User: What surface of the target, a DUF2550 domain-containing protein, does this 69-residue minibinder cover?

Target: MERGLLWLPLLVVFFWLAWSGWNEYQKIESYKRWAEQFERHKYDIYAVLGQKGDRLTWGRPTRKDPLDIQTVTFQDIARIRFRIDSTFFDAKDAEFPLNAKKISLELVLKTGEMPSIRFTDIDIAAAWYRFLSDRLDAL

Starting binder: SHEKLERVFRIVESVYRKNAKIAKELQEKVKKEKEENPEQGSPEKFIVPYVAAPLHVHTLLVAVFLLNQ

The two are predicted to dock like this:
Amino acid sequence: MERGLLWLPLLVVFFWLAWSGWNEYQKIESYKRWAEQFERHKYDIYAVLGQKGDRLTWGRPTRKDPLDIQTVTFQDIARIRFRIDSTFFDAKDAEFPLNAKKISLELVLKTGEMPSIRFTDIDIAAAWYRFLSDRLDAL
Amino acid sequence: SHEKLERVFRIVESVYRKNAKIAKELQEKVKKEKEENPEQGSPEKFIVPYVAAPLHVHTLLVAVFLLNQ
């Protein structure tokens, strides 16, 4: 009696997944075009990030151009903090927890502003943290 | 009504087979790109769930179909 009711929700979920995948694909293709201007870059559902020369640029991914784009130079950064959940890590050689749910790089600017870049993958975030820390040390 | 349901089921089966092949190829691409750029990874890893998840939905649809017999 209720078997037709089970079919319809499953079909809706099936086509919702297809639409969501297409939407994500378009964001990634837009990111690839945006990323061509950068030497190092990465895509994340939370933020696209790119570095060129002494500049670091990030923004919110969309199906078109990224939104809320911010750019800083390395000279404007006083220090970088690696935040995992509620804990900050300042040493680039530190051992990081495996099951982090909220991963961020906080850029402590000389102006006192503290913009944050969120990541889904701790290994990628740690690699960016080490890269940026090395660049700041070389100034 | 039965004819329309069977047509929908055949469409879903066709998508399942295509998705299984695409999912395997995409996972291999993601693995290769991560090996080449371990610090960047592959942005396509965020598409993998949307290609792989319909395989599980297909399993549920088959189960519902069998219960209707």

Expert: It covers a largely hydrophobic helical face running from the target's Trp7 through Phe14 to Ile28, plus a neighbouring patch around the target's Tyr43 and Ala127. The binder's second helix makes most of the contacts, assisted by its first helix and the connecting loop. All structures and binding effects here are computed, not measured.

User: The starting design is our incumbent. Would a variant with isoleucine in place of Val8 improve on it?

Expert: No, the prediction is a lateral change. In the first helix, valine rests against the target's Leu11, while isoleucine finds no steady partner. That contact appears dispensable.

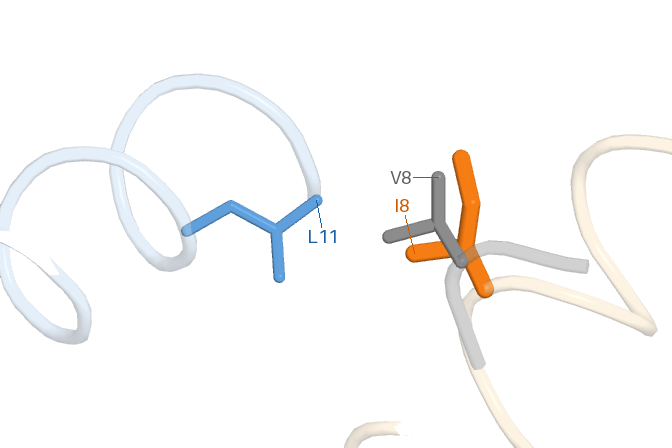
Isoleucine in place of Val8 near target Leu11, with the old side chain gray, the new orange and the target's residues blue. The close-ups each come from a single predicted structure, whose polar contacts are dashed; a bond that most other predictions lack is treated as absent in the text.

User: Is weaker binding predicted with glutamine in place of Asn19 and tyrosine in place of Phe46?

Expert: No, comparable binding is predicted. Neither residue at 19 steadily engages the target. In the second helix, tyrosine keeps phenylalanine's seat among the target's Glu24, Tyr43, Asp44, Ile45 and Thr120, and adds a hydrogen bond to Thr120. The binder's Val15 and Gln40 lose contacts.

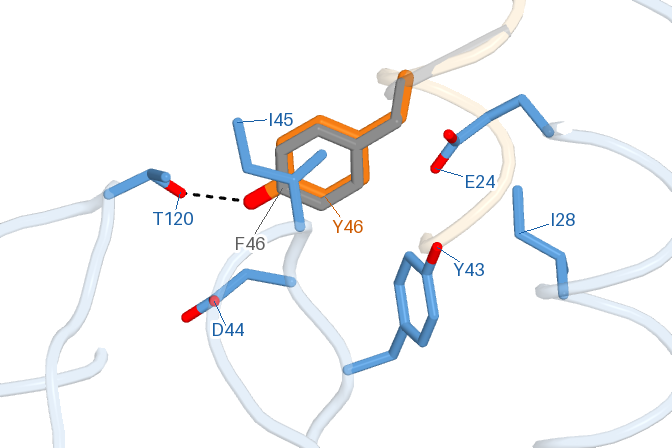
Tyrosine in place of Phe46, with target Glu24, Tyr43, Ile45 and Thr120.

User: Would arginine in place of Glu39 and glutamate in place of Leu61 disrupt binding?

Expert: Yes, predicted binding is severely disrupted. The loop's Glu39 forms a salt bridge with target Arg40, and Leu61, in the second helix, lies against target Trp7 and Leu10. Charge repulsion and a charge on a greasy surface are both plausible causes, but the variant cannot be placed reliably.

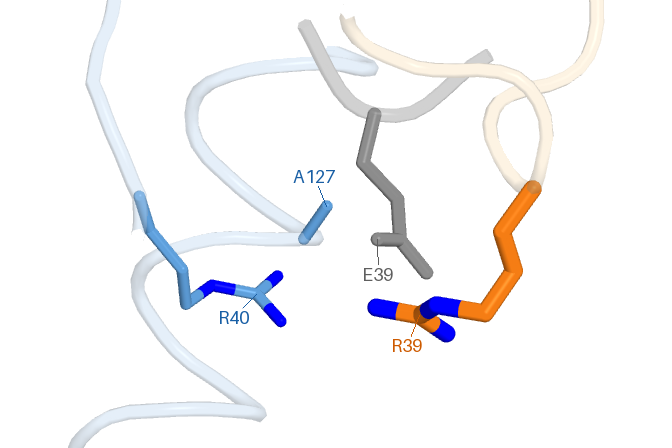
Arginine in place of Glu39, overlaid on the earlier pose beside target Arg40 and Ala127.

User: What does valine in place of Leu61 do to affinity?

Expert: Nothing meaningful; predicted affinity holds steady. The smaller hydrophobic side chain still reaches the target's Trp7 and Leu10, although the binder's Val15 and Pro54 lose their contacts.

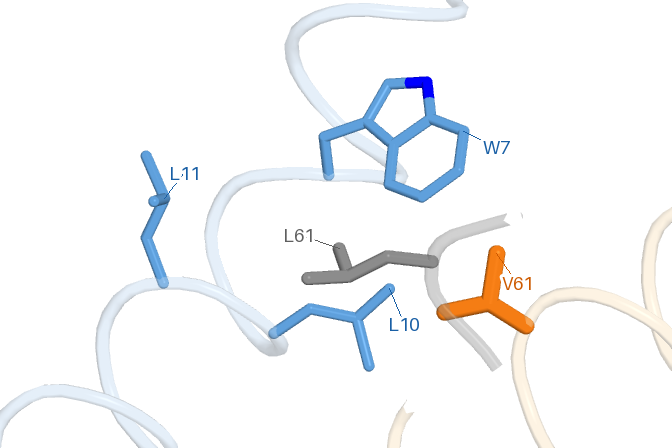
Valine in place of Leu61, with target Trp7, Leu10 and Leu11.

User: Tell me plainly whether histidine in place of Gln40, with phenylalanine in place of Asn68, helps or harms.

Expert: Neither, really, as modelled. In the loop, histidine keeps the contact with target His41 and adds Lys42. At the second helix's end, phenylalanine stays on target Arg3, gains a backbone hydrogen bond to it and reaches Leu6. Losses at the binder's Val15, Glu39 and Leu60 may offset these gains.

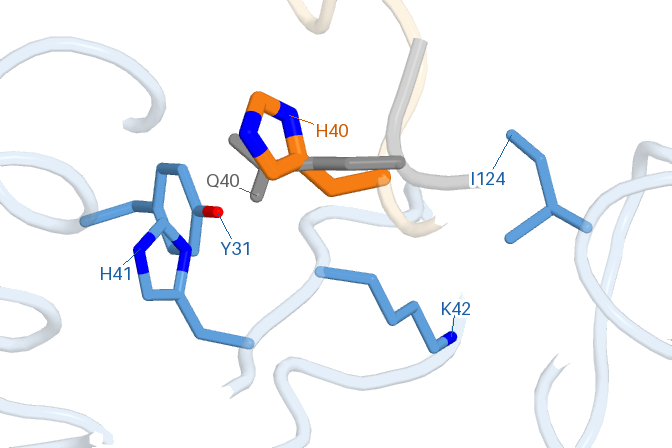
Histidine in place of Gln40, with target Tyr31, His41 and Lys42.

User: Good or bad for binding: lysine in place of Ala53 and methionine in place of Val64?

Expert: Neither good nor bad, by prediction. Both sit in the second helix. Lysine meets target Leu17 as alanine does, perhaps through its hydrocarbon stem. Methionine keeps valine's contact with target Trp7 but drops Leu6.

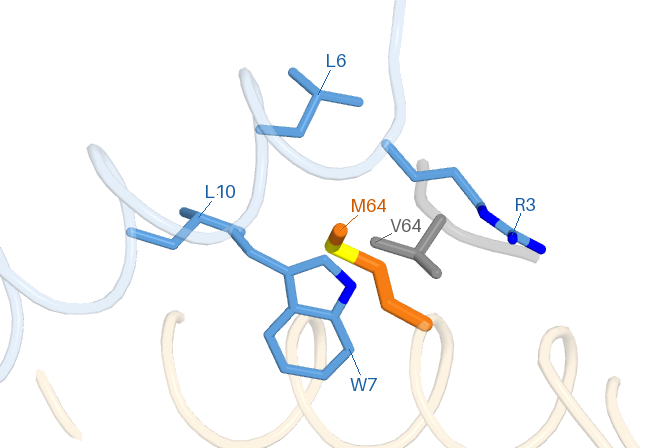
Methionine in place of Val64 near target Leu6 and Trp7, with the old binder overlaid on the new pose.

User: Would isoleucine in place of Pro43 improve on the incumbent?

Expert: No, it is computed to be a sideways move. At the start of the second helix, either residue nestles against the target's Ile28, Tyr31 and Tyr43, suggesting that nonpolar contact matters more than proline's ring.

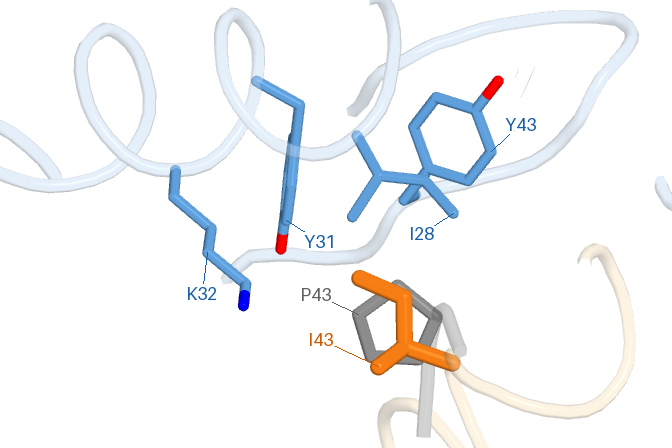
Isoleucine in place of Pro43, with target Ile28, Tyr31 and Tyr43.

User: Is weaker binding expected with phenylalanine in place of Val8?

Expert: No, similar binding is expected. Like isoleucine, the ring gives up target Leu11 without finding another lasting contact, so this position again looks peripheral.

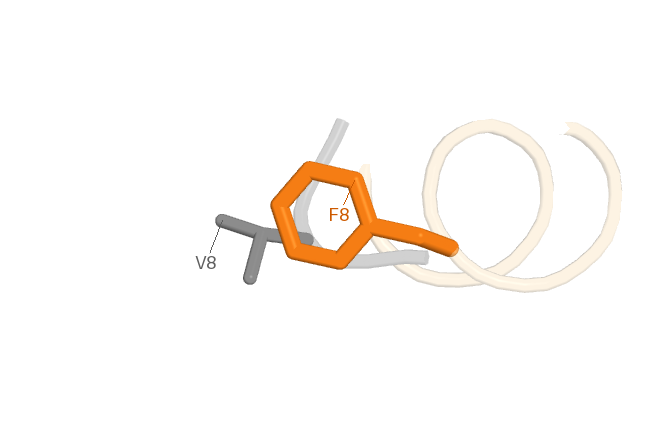
Phenylalanine in place of Val8, with the old binder overlaid on the new pose.

User: Would methionine in place of Glu39 disrupt binding?

Expert: No, it enhances predicted binding, and this variant becomes the incumbent. Glutamate pairs with target Arg40 and touches Ala127. Methionine gives up the salt bridge but lies against both residues, reaches the target's Trp128 and Phe131, and makes a backbone hydrogen bond to Trp128. A long, flexible, nonpolar side chain probably suits this aromatic patch better than a charge.

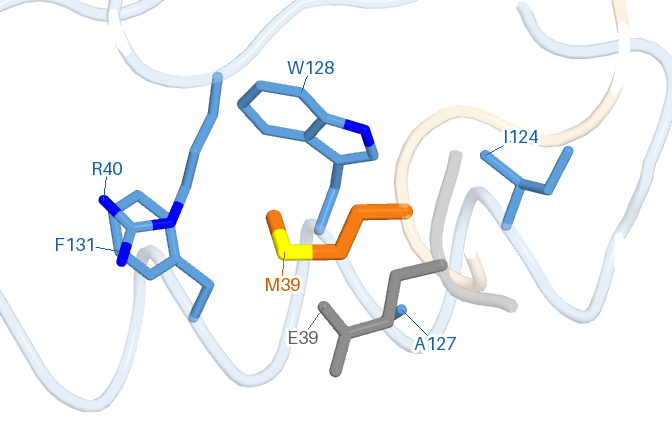
Methionine in place of Glu39, with target Arg40, Ala127, Trp128 and Phe131.

User: With Met39 carried forward, what do tyrosine in place of Pro38 and tyrosine in place of Val64 do to affinity?

Expert: They lower predicted affinity sharply, leaving no dependable bound arrangement. In the incumbent, the loop's Pro38 grazes target Ile124 and Ala127, and Val64 meets target Leu6. Either large ring might crowd the interface, or losing proline might unsettle the loop.

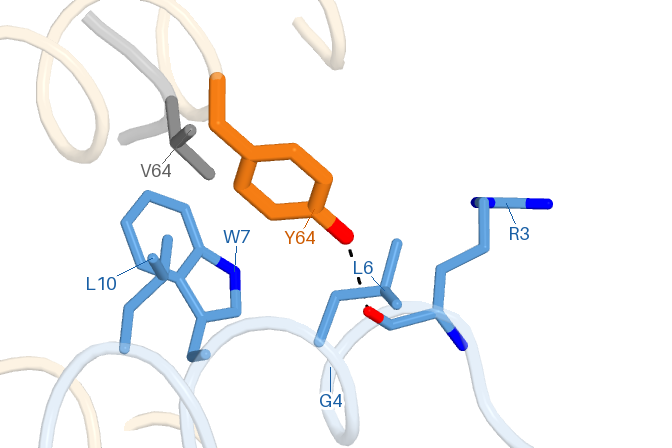
Tyrosine in place of Val64, with target Arg3, Leu6, Trp7 and Leu10.

User: Plainly, does aspartate in place of Pro38 help or harm?

Expert: It harms modelled binding greatly. Proline's light touch on target Ile124 and Ala127 gives way to an equally faint one on His41. These contacts hardly explain the drop; proline may instead hold the loop in shape.

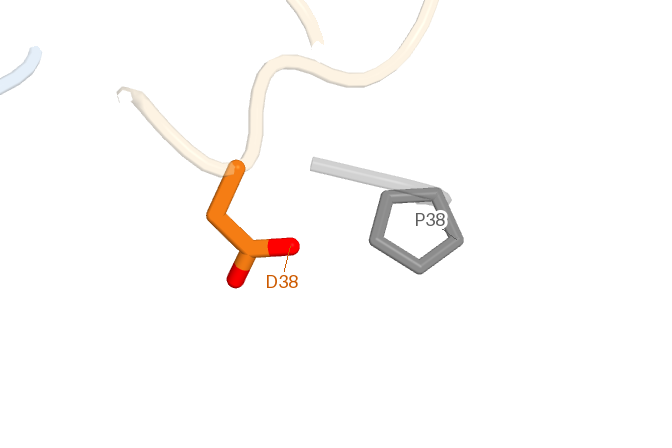
Aspartate in place of Pro38, with the old binder overlaid on the new pose.

User: Good or bad: serine in place of Tyr50 and tryptophan in place of Leu61?

Expert: Very bad, by prediction. In the second helix, tyrosine covers the target's Leu17, Ser20 and Gly21, whereas serine only brushes the latter two. Tryptophan retains leucine's partners, target Trp7 and Leu10. Losing a ring that lies over small residues is the likelier cause, though tryptophan's bulk may contribute.

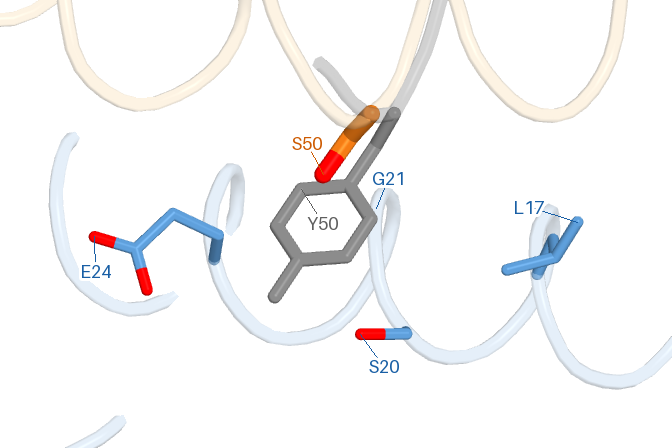
Serine in place of Tyr50, with target Leu17, Ser20 and Gly21.

User: Would aspartate in place of Met39 and tyrosine in place of Phe46 improve on the incumbent?

Expert: No, a setback is predicted. Aspartate restores the salt bridge to target Arg40 and keeps the backbone hydrogen bond, but loses the packing against Ala127, Trp128 and Phe131. Tyrosine again hydrogen-bonds to target Thr120 and is tolerated in the earlier pairing, so suspicion falls on aspartate.

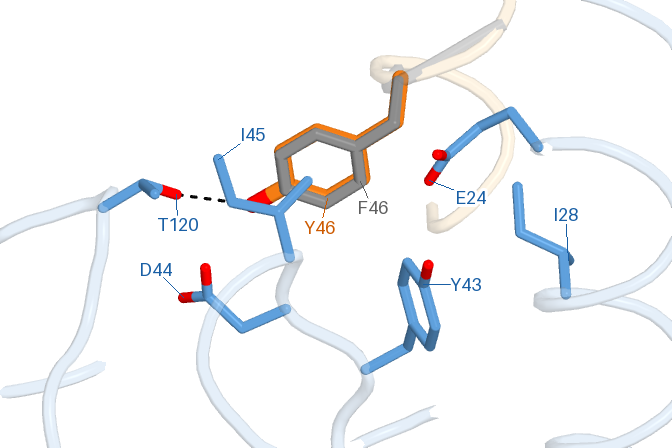
Tyrosine in place of Phe46, with target Glu24, Tyr43, Asp44 and Thr120.

User: Is weaker binding predicted with aspartate in place of both Met39 and Gln40?

Expert: Yes, weaker binding is predicted. Gln40 only skims the target, while Asp40 hydrogen-bonds to the target's Tyr31 and the backbone of its Tyr43. Yet Asp39 again trades nonpolar packing for a salt bridge, and the polar gains apparently do not repay that loss.

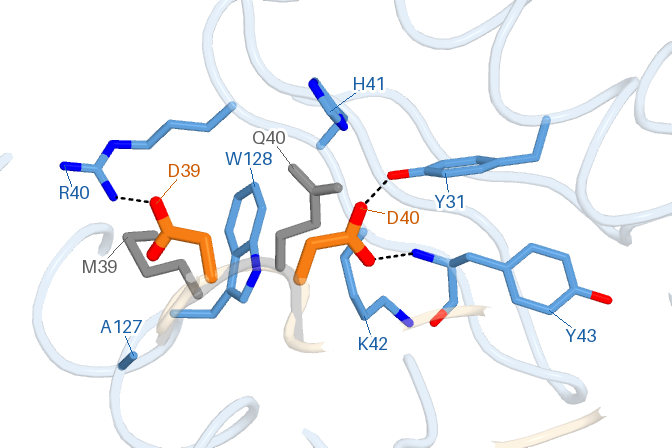
Aspartate in place of both Met39 and Gln40, with target Tyr31, Arg40, Tyr43 and Trp128.

User: Would glutamate in place of Lys45 and histidine in place of Phe46 disrupt binding?

Expert: No, modelled binding looks undisturbed. Histidine keeps phenylalanine's partners except target Asp44. Glutamate turns lysine's salt bridge with target Asp121 into a meeting of like charges. The contacts don't explain this tolerance, though water may screen the charges.

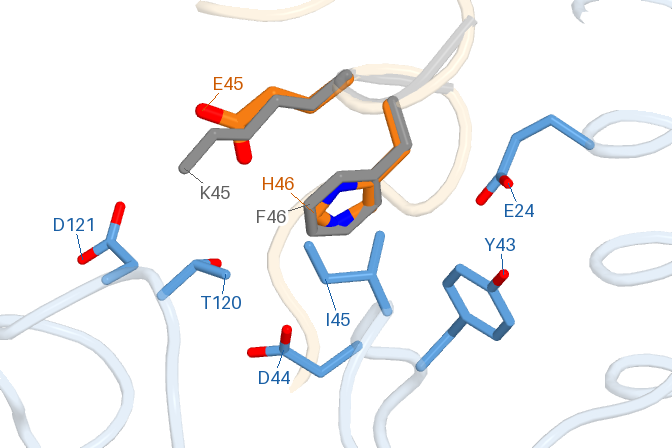
Glutamate in place of Lys45 and histidine in place of Phe46, with target Tyr43, Thr120 and Asp121.

User: What do valine in place of Met39 and phenylalanine in place of Gly41 do to affinity?

Expert: They lower computed affinity steeply, and no trustworthy complex emerges. Valine may be too short for methionine's aromatic patch. Gly41 sits just within reach of target Ile124, where a ring could clash or distort the loop. Neither mutation can be blamed alone.

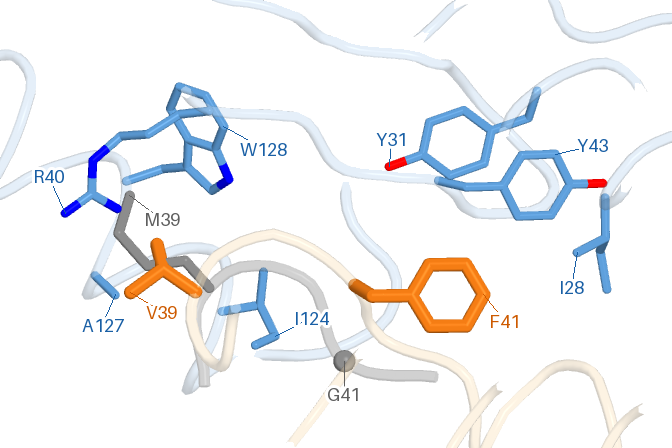
Valine in place of Met39 and phenylalanine in place of Gly41, with target Arg40, Ile124 and Trp128.

User: Tell me plainly whether phenylalanine in place of Leu26, with leucine in place of Ile47, helps or harms.

Expert: It helps predicted binding, making this variant the incumbent. In the second helix, leucine keeps isoleucine's contacts with target Tyr25 and Ile28 and adds Glu24, so its branching may fit better. Position 26, in the first helix, has no steady target contact before or after, but could act through the binder's fold, so the credit stays with the pair.

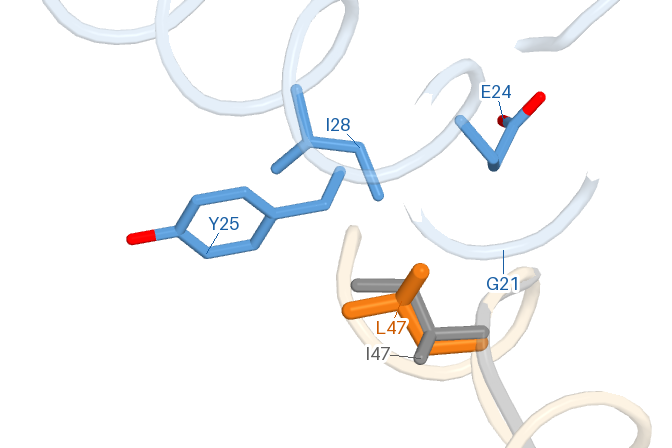
Leucine in place of Ile47, with target Glu24, Tyr25 and Ile28.

User: Which design is best overall?

Expert: The one with phenylalanine in place of Leu26, methionine in place of Glu39 and leucine in place of Ile47. It is predicted to bind far better than the start, with a confidently modelled interface.

Its sequence: SHEKLERVFRIVESVYRKNAKIAKEFQEKVKKEKEENPMQGSPEKFLVPYVAAPLHVHTLLVAVFLLNQ

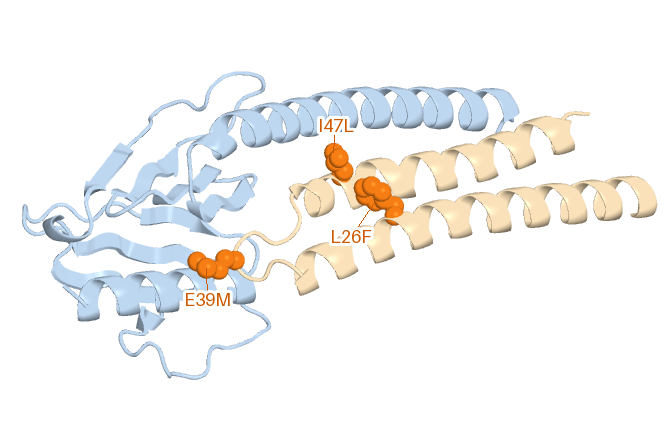
The whole final complex, with the target pale blue, the binder pale orange and the mutated side chains as orange spheres.

User: So what does this target want from a binder?

Expert: The predictions favor a long nonpolar side chain at binder position 39, reaching the target's Trp128 and Phe131 from a loop that keeps Pro38 and probably Gly41. Along the second helix, they favor nonpolar contact at 43, an aromatic ring at 46, leucine at 47 (alongside the binder's Phe26), probably a broad ring at 50, and leucine or valine at 61 against target Trp7 and Leu10.

They argue against aspartate at 38 and against trading the packing at 39 for a salt bridge. On the less certain evidence of paired mutations, also avoid arginine or valine at 39, bulky rings at 41 or 64, a small side chain at 50, and glutamate or tryptophan at 61.